# Reading a nanobody interface on a bacterial PIN domain

Let us begin with an aspartate. It sits on a strand of our target, a bacterial PIN domain-containing protein, where side chains from all three binding loops of a nanobody converge on it.

Here is the target: MIYPTLTSIPDNADVLLDANIFIYAFAQKSSECLDLLKRCANEEVVGITTLEVVNEATHRLMLAEALDKGFITKGTADQLKKQRAKIPSLTNYWTSVSTIFQMNLLVLESDKQRLYQAHNIRSQYGLLTNDSLIIAAAMEYGIKLLATNDTDDMGTIPMISIYKPSDI

And here is the starting nanobody: QVKLQESGGGLVQPGGSLRLSCASSVPIFRFSRMGWYRQAPGKQRELVAGIYDNGKALYADSVKGRFTISRDDAKNTVFLQMNSLTTEDTAVYYCNAKYQTGYTAINYWGQGTQVTVSS

Modelled complex:
């Protein structure tokens, strides 16, 4: 299946942003992801995300900084736990995460009802926990657009139109 | 033809309240989301609050806890209750109605109503 690129997201659309959009933008791996975040910051698109996505992005960016600084050799939490004394010196990831809060994004709160809906989604579509939570948020609000690079599992979800970065 | 008419704007002192209304010429259940945007002079338009067709509301961080969006489908009207107003809330407020599919987003706009917060 061919997915439209992030650049084709309509102006003024409500779009839900998956964690890999933030990760690829802040790690400088995708100009399309960064440009989408700039469109959100400029109010050209209504960018929406969840606390769960922000937390996932935080985890992944923290590991990426530890890898870049040579504290770990594989981007795993197990390696970083063995370098606990160095964790307070990781700061770049928080600058990136704090930028999320300055981009005019709407960050959806979480509650137990979303956890129950995510379970139904996992039972019906076989998604893993983080993917099921973002789909649950989309269905809760009726948001029809999802920006993500994770198309293998997400592509089967009815009523959700996926836009994918083409420069990864 | 969709028409959106705002009312309720005006001059108010800091700490005061206003209630904006937006009447639609068509049933509002047909829209994916209705909402309020605002634009201050020299600034970009920004989304203030939105309400989806299932009643779920979302808010910009700058207004959370102070503003409440609501809808009355029988009257085809959306409201914005604005409390604890500050001078930073001074702007033209636009009603917005959105019909959105996975591939298109059609927006309808009101003409705007001025809100001025000044002592």
């Amino acid at each position: 299946m061919i997915y439209p690129t992030l650049t084709s997201i309509p102006d003024n659309a409500d779009v839900l942003l998956d964690a890999n959009i933030f990760i690829y933008a802040f790690a400088q791996k995708s100009s399309e992801c960064l440009d989408l975040l700039k469109r959100c910051a400029n109010e050209e698109v209504v960018g929406i995300t969840t606390l769960e996505v922000v937390n996932e992005a935080t985890h992944r960016l923290m590991l990426a900084e530890a890898l870049d600084k040579g504290f770990i050799t594989k981007g795993t939490a197990d390696q970083l736990k063995k370098q606990r004394a160095k964790i307070p010196s990781l700061t770049n990831y928080w600058t990136s995460v704090s930028t999320i809060f300055q981009m005019n994004l709407l960050v959806l709160e979480s509650d137990k009802q979303r956890l129950y809906q995510a379970h139904n989604i996992r039972s019906q579509y076989g998604l893993l926990t983080n993917d099921s939570l973002i789909i649950a948020a989309a269905m809760e609000y009726g948001i029809k657009l999802l920006a993500t690079n994770d198309t293998d599992d997400m592509g089967t979800i009815p009523m959700i139109s996926i836009y994918k970065p083409s420069d990864i | 033809q969709v028409k959106l008419q705002e009312s309720g704007g005006g001059l108010v002192q800091p700490g005061g309240s206003l209630r904006l209304s937006c009447a639609s010429s068509v049933p509002i259940f047909r829209f994916s989301r209705m909402g309020w945007y605002r634009q201050a002079p020299g600034k970009q338009r920004e989304l203030v609050a939105g309400i989806y067709d299932n009643g779920k509301a979302l808010y910009a961080d700058s207004v959370k806890g102070r503003f409440t969006i609501s809808r009355d489908d029988a009257k085809n009207t959306v409201f914005l209750q604005m409390n604890s107003l500050t001078t930073e809330d001074t702007a033209v407020y636009y009603c917005n109605a959105k019909y959105q599919t996975g591939y298109t987003a059609i927006n309808y706009w009101g003409q705007g109503t001025q809100v001025t917060v000044s002592s």

Every structure and effect we discuss is a computational prediction, unconfirmed by experiment. Residues are numbered sequentially along each chain, without an antibody numbering scheme.

Our aspartate is target D14, met by the binder's R33 from CDR1, Y52 from CDR2, and K98 and Q100 from CDR3. Each trial changes the best design so far, which we call the parent, and is judged against it.

## Trial 1: Y52L

Binder Y52 hydrogen-bonds to target D14 and rests against target Y141 and I143. With leucine in its place, predicted affinity decreases, so we keep the parent. Leucine reaches only Y141, which suggests that it covers this patch less well than a broad ring.

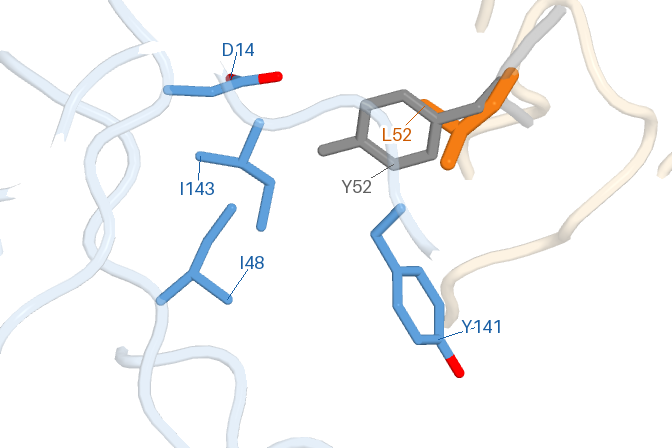
Y52L beside target D14, Y141 and I143, with the old side chain in gray, the new one in orange and target residues in blue. Dashes in these pictures mark polar contacts in a single prediction; only those that persist from model to model count as bonds in the text.

## Trial 2: R33V+Y52R+T104Y

Here Y52 changes along with R33, which forms a salt bridge with target D14, and CDR3's T104, which grazes target P10. The combination is predicted to destabilize the complex severely and is dropped. No reliable pose emerges, so we cannot read new contacts. Replacing two partners of D14 is a plausible cause, but we cannot separate the substitutions.

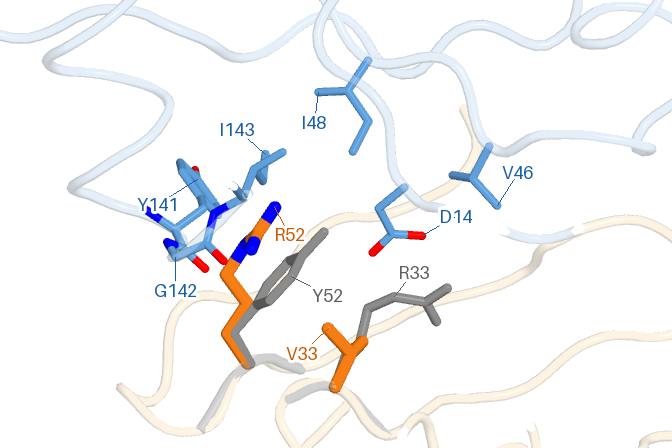
Y52R and R33V laid onto the parent's pose, near target D14, Y141 and I143.

## Trial 3: S32D+G102S

In CDR1, S32 has no lasting contact, while in CDR3 the backbone of G102 hydrogen-bonds to target Y163. This pair of substitutions is predicted to strengthen binding, and it gives us a new parent.

D32 makes a salt bridge with target K144. S102 keeps the backbone bond and adds a hydrogen bond to target S161, and the backbone of binder Q100 now bonds to K144 as well. Both new side chains find a polar partner, so either or both could explain the gain.

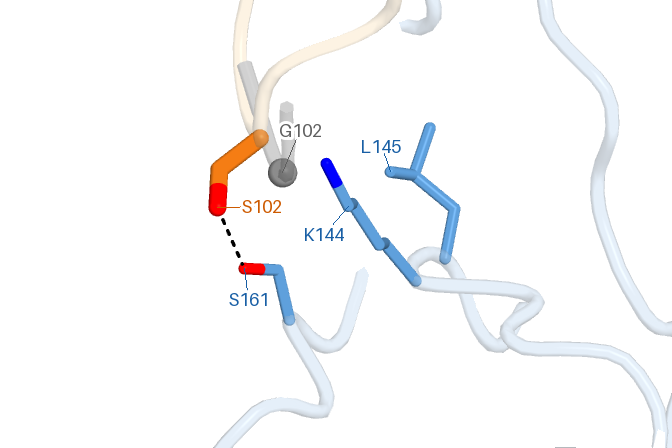
G102S with target K144, L145 and S161.

## Trial 4: Y103F

We now take the hydroxyl off CDR3's Y103, which in this parent only brushes target P10 and Y163. Predicted affinity is essentially unchanged, and the tyrosine stays. Phenylalanine makes the same faint contacts, so the hydroxyl seems to contribute little.

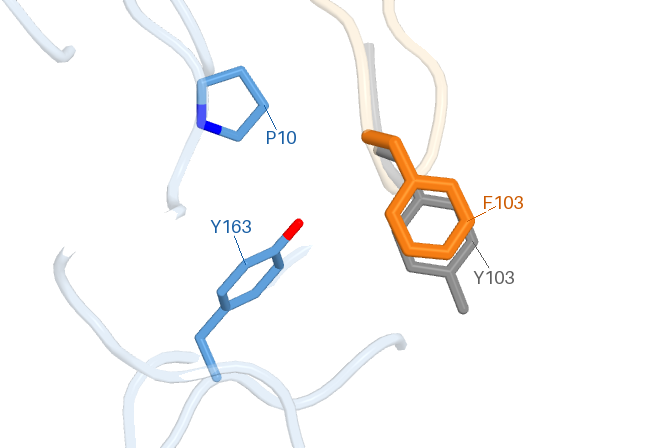
Y103F with target P10 and Y163.

## Trial 5: D32Q

Binder D32, the salt-bridge partner of target K144, becomes a neutral glutamine. The variant is predicted to bind more weakly, so we retain aspartate. Glutamine finds a hydrogen bond to the backbone of target G142, but the salt bridge goes, as does Q100's backbone bond to K144. A negative charge apparently suits this lysine better than an amide does.

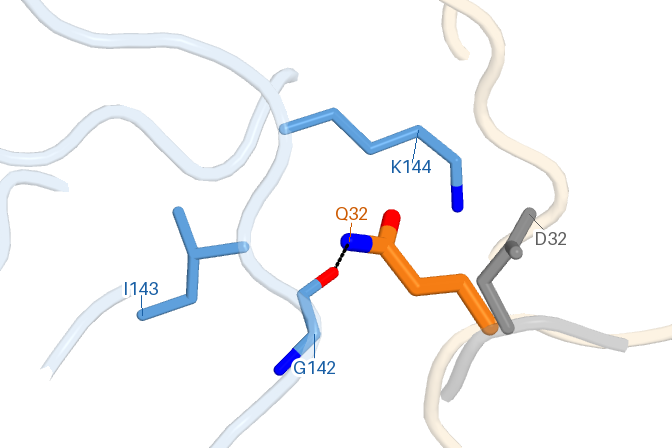
D32Q with target G142, I143 and K144.

## Trial 6: D32M+Y52V+T104F

Three binder positions receive nonpolar side chains: D32, paired with target K144; Y52, against target D14, Y141 and I143; and T104, at the edge of target P10. Predicted affinity decreases sharply, and the parent stands. This variant cannot be placed on the target with confidence. Losing both the charge and the ring may be responsible, though we have no contacts to check that against.

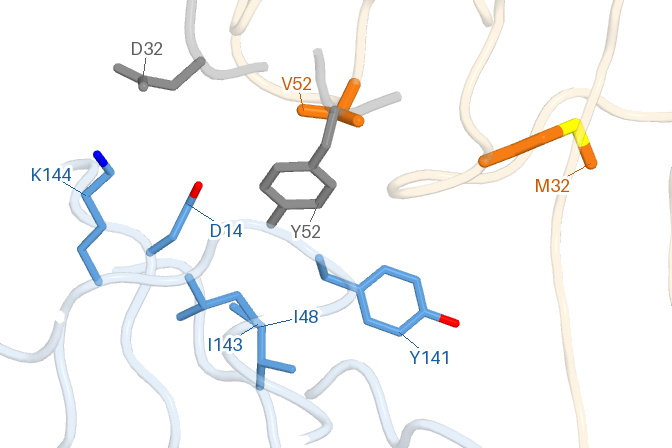
Y52V and D32M with target D14, Y141, I143 and K144.

## Trial 7: N54T

In CDR2, N54 hydrogen-bonds to the backbone of target E140, near the end of a helix. Threonine here is predicted to stabilize the complex, and we carry it forward.

T54 bonds to the backbones of both E140 and Y141 and also leans on Y141. Elsewhere, binder R33 settles against target D14. Threonine probably fits because its compact side chain offers a hydroxyl to the helix end and a methyl group for packing.

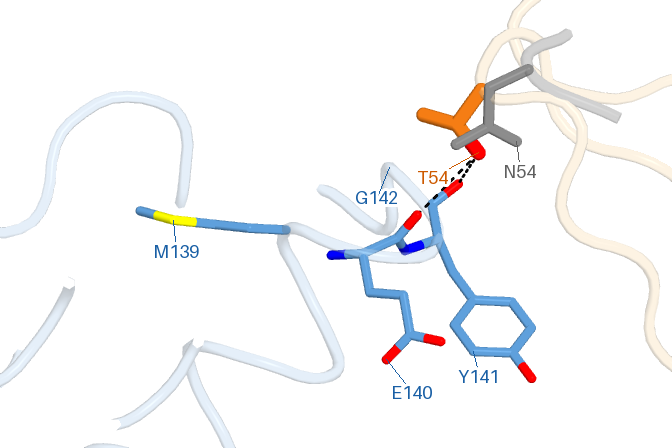
N54T with target E140, Y141 and G142.

## Trial 8: Y52N+Y59E

Two CDR2 tyrosines change: Y52, which spans target D14, Y141 and I143, and Y59, which just reaches target L106. The variant underperforms in silico by a wide margin and is set aside.

N52 trades all of the tyrosine's contacts for a hydrogen bond to the Y141 backbone. Binder L58 gains contact with Y141, but T54 loses its hold on that residue and R33 no longer packs against D14. The missing ring is the likelier cause, although the new charge at 59 may contribute.

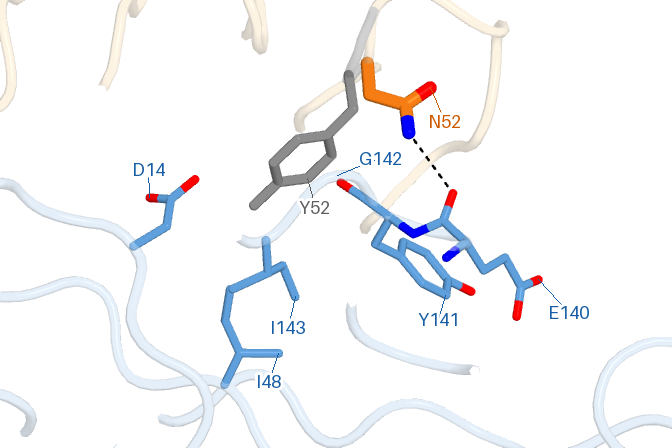
Y52N with target D14, Y141 and I143.

## Trial 9: Y52L+T54D+Y59R

The same two tyrosines change again, now with T54, which grips the backbone of target E140 and Y141. Together these substitutions are predicted to weaken binding greatly, and none is kept.

L52 touches only Y141, D54 has no stable partner, and R59 remains marginal at target L106. Binder L58 shifts from L106 to Y141, R33 loses its packing on target D14, and framework Q44 loses its bond to the backbone of target N42. Beyond the cost of leucine that we saw earlier, an aspartate may sit poorly beside the acidic E140.

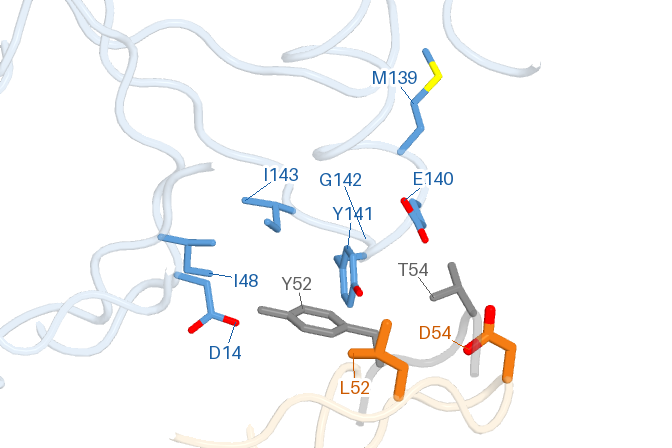
Y52L and T54D with target D14, E140, Y141 and I143.

## Trial 10: Y52F

This time Y52, bonded to target D14 and lying against Y141 and I143, loses only its hydroxyl. The variant is predicted to bind about as tightly as the parent, which we keep. Phenylalanine gives up the D14 bond but preserves both packing contacts. Set this beside leucine, and we can infer that the aromatic ring matters more than the hydrogen bond.

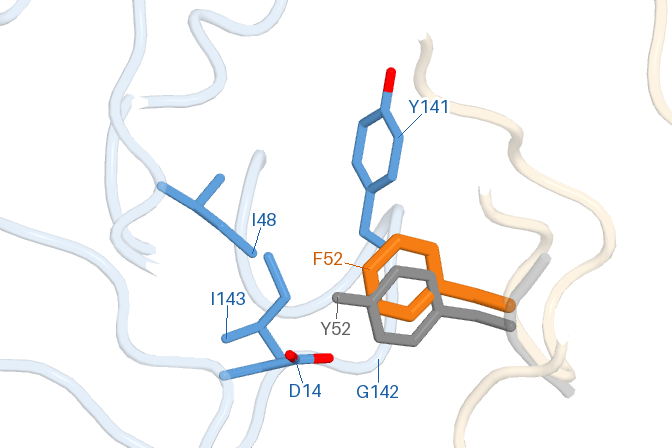
Y52F with target D14, Y141 and I143.

## Trial 11: K56M+K98G

Consider two binder lysines. K56 in CDR2 lies along target E140 and Y141 and forms a salt bridge with E140. K98 packs and pairs with target D14 and bonds to the backbone of target N12. Replacing both leaves predicted affinity about where it was, and the parent remains.

M56 preserves the packing, while G98 makes no steady contact. Two salt bridges vanish at no clear net cost, perhaps because such pairs gain little over contact with water, or because the substitutions offset each other.

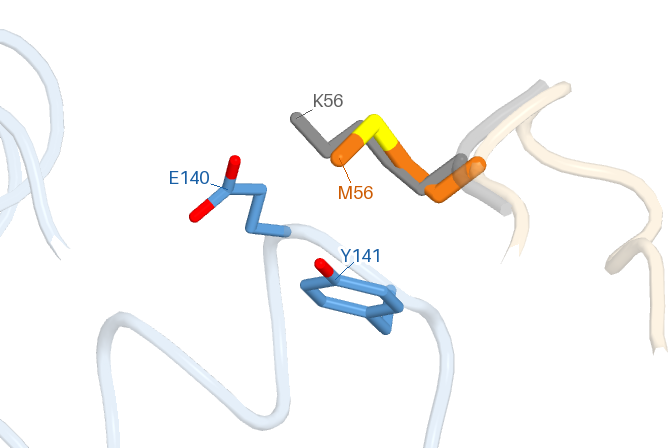
K56M with target E140 and Y141.

## Trial 12: R33K+T54D+A105W

Each loop takes one substitution. R33 pairs with target D14, T54 holds target E140 and Y141, and CDR3's A105 sits against target A13. In silico, the variant underperforms badly, and we discard it. Its pose is too uncertain to interpret. Tryptophan might crowd the target, lysine might not reproduce arginine's geometry, or aspartate might repel E140.

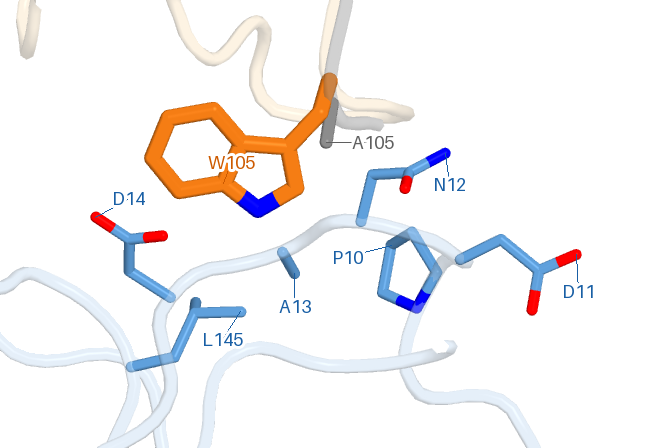
A105W laid onto the parent's pose, near target P10, N12, A13 and D14.

## Trial 13: Q100W+Y103M+N107L

All three positions belong to CDR3. Q100 contacts target A13 and L145 and hydrogen-bonds to the D14 backbone, while Y103 skims target P10 and Y163, and N107 skims target N12. The result is predicted to bind far more weakly, so the parent stays.

Each new side chain does find target surface: W100 on K144 and L145, M103 on P4 and Y163, and L107 on N12. Yet the bond to the D14 backbone is gone, as are binder S102's bonds to S161 and Y163. The added packing apparently cannot replace the hydrogen bonds that position this loop.

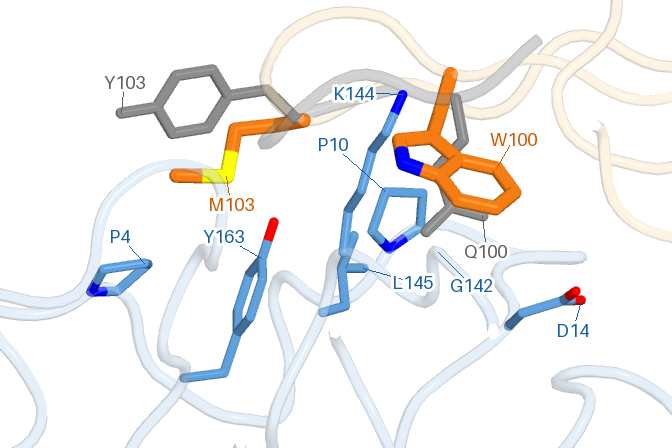
Q100W and Y103M with target P4, D14, K144, L145 and Y163.

## Trial 14: D53Y+A105V+N107D

In CDR2, D53 has no consistent partner. In CDR3, A105 rests on target A13 and N107 hardly reaches target N12. With these three substitutions, predicted affinity increases, and the variant becomes the parent.

Y53 lies against target G142, and V105 spreads across target P10, N12 and A13. D107 stays peripheral, and binder K98 loses its salt bridge with D14. Better packing at 53 and 105 is a reasonable explanation, though no substitution can claim the gain alone.

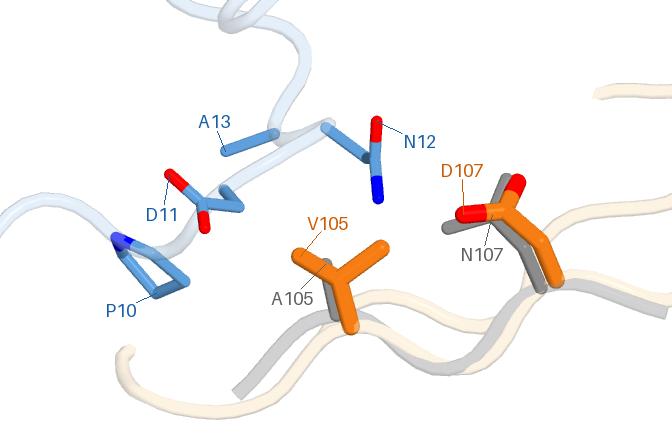
A105V and N107D with target P10, D11, N12 and A13.

## Trial 15: Y53A+K56G

We shorten two CDR2 residues: Y53, which covers target G142, and K56, which lies along target E140 and Y141 and pairs with E140. The change is predicted to destabilize the complex and is not adopted. A53 loses touch with the target, and G56 only grazes Y141. Since the earlier variant with methionine at 56 held level, lost packing seems a likelier cause than lost charge.

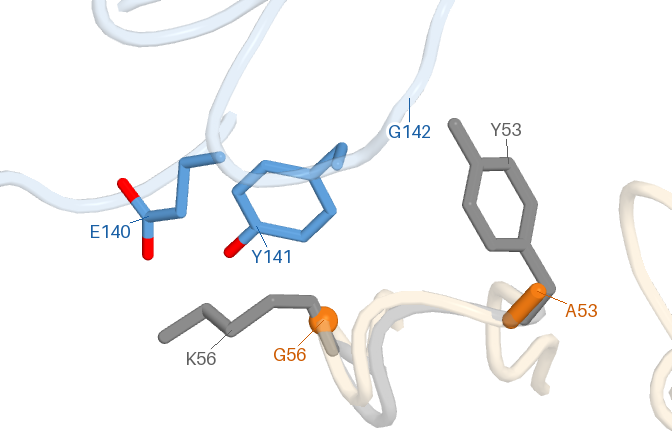
K56G and Y53A with target E140, Y141 and G142.

## What this target wants

The best design comes from trial 14 and carries S32D+D53Y+N54T+G102S+A105V+N107D. Its interface is modelled with confidence, and it is predicted to bind far more tightly than the starting nanobody.

Here is its sequence: QVKLQESGGGLVQPGGSLRLSCASSVPIFRFDRMGWYRQAPGKQRELVAGIYYTGKALYADSVKGRFTISRDDAKNTVFLQMNSLTTEDTAVYYCNAKYQTSYTVIDYWGQGTQVTVSS

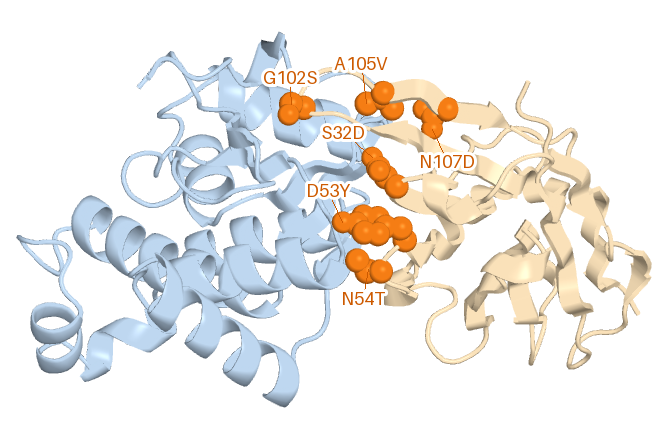
The final complex, with the target in pale blue, the binder in pale orange and side chains that differ from the start as orange spheres.

The predictions favor an aromatic ring at binder position 52 against target Y141 and I143, threonine at 54 for the helix end, and aspartate at 32 opposite target K144. Single substitutions support each of these. From combined changes, they also favor serine at 102 beside target S161, tyrosine at 53 over target G142, and valine at 105 against target P10, N12 and A13.

Around target D14, binder R33 and Q100 look worth preserving, although neither is changed alone. Binder position 56 seems to need a side chain long enough to pack, while the charges at 56 and 98 appear negotiable. The predictions disfavor giving up the ring at 52 or the charge at 32. More tentatively, they argue against aspartate at 54 and against a side chain as bulky as tryptophan at 100 or 105.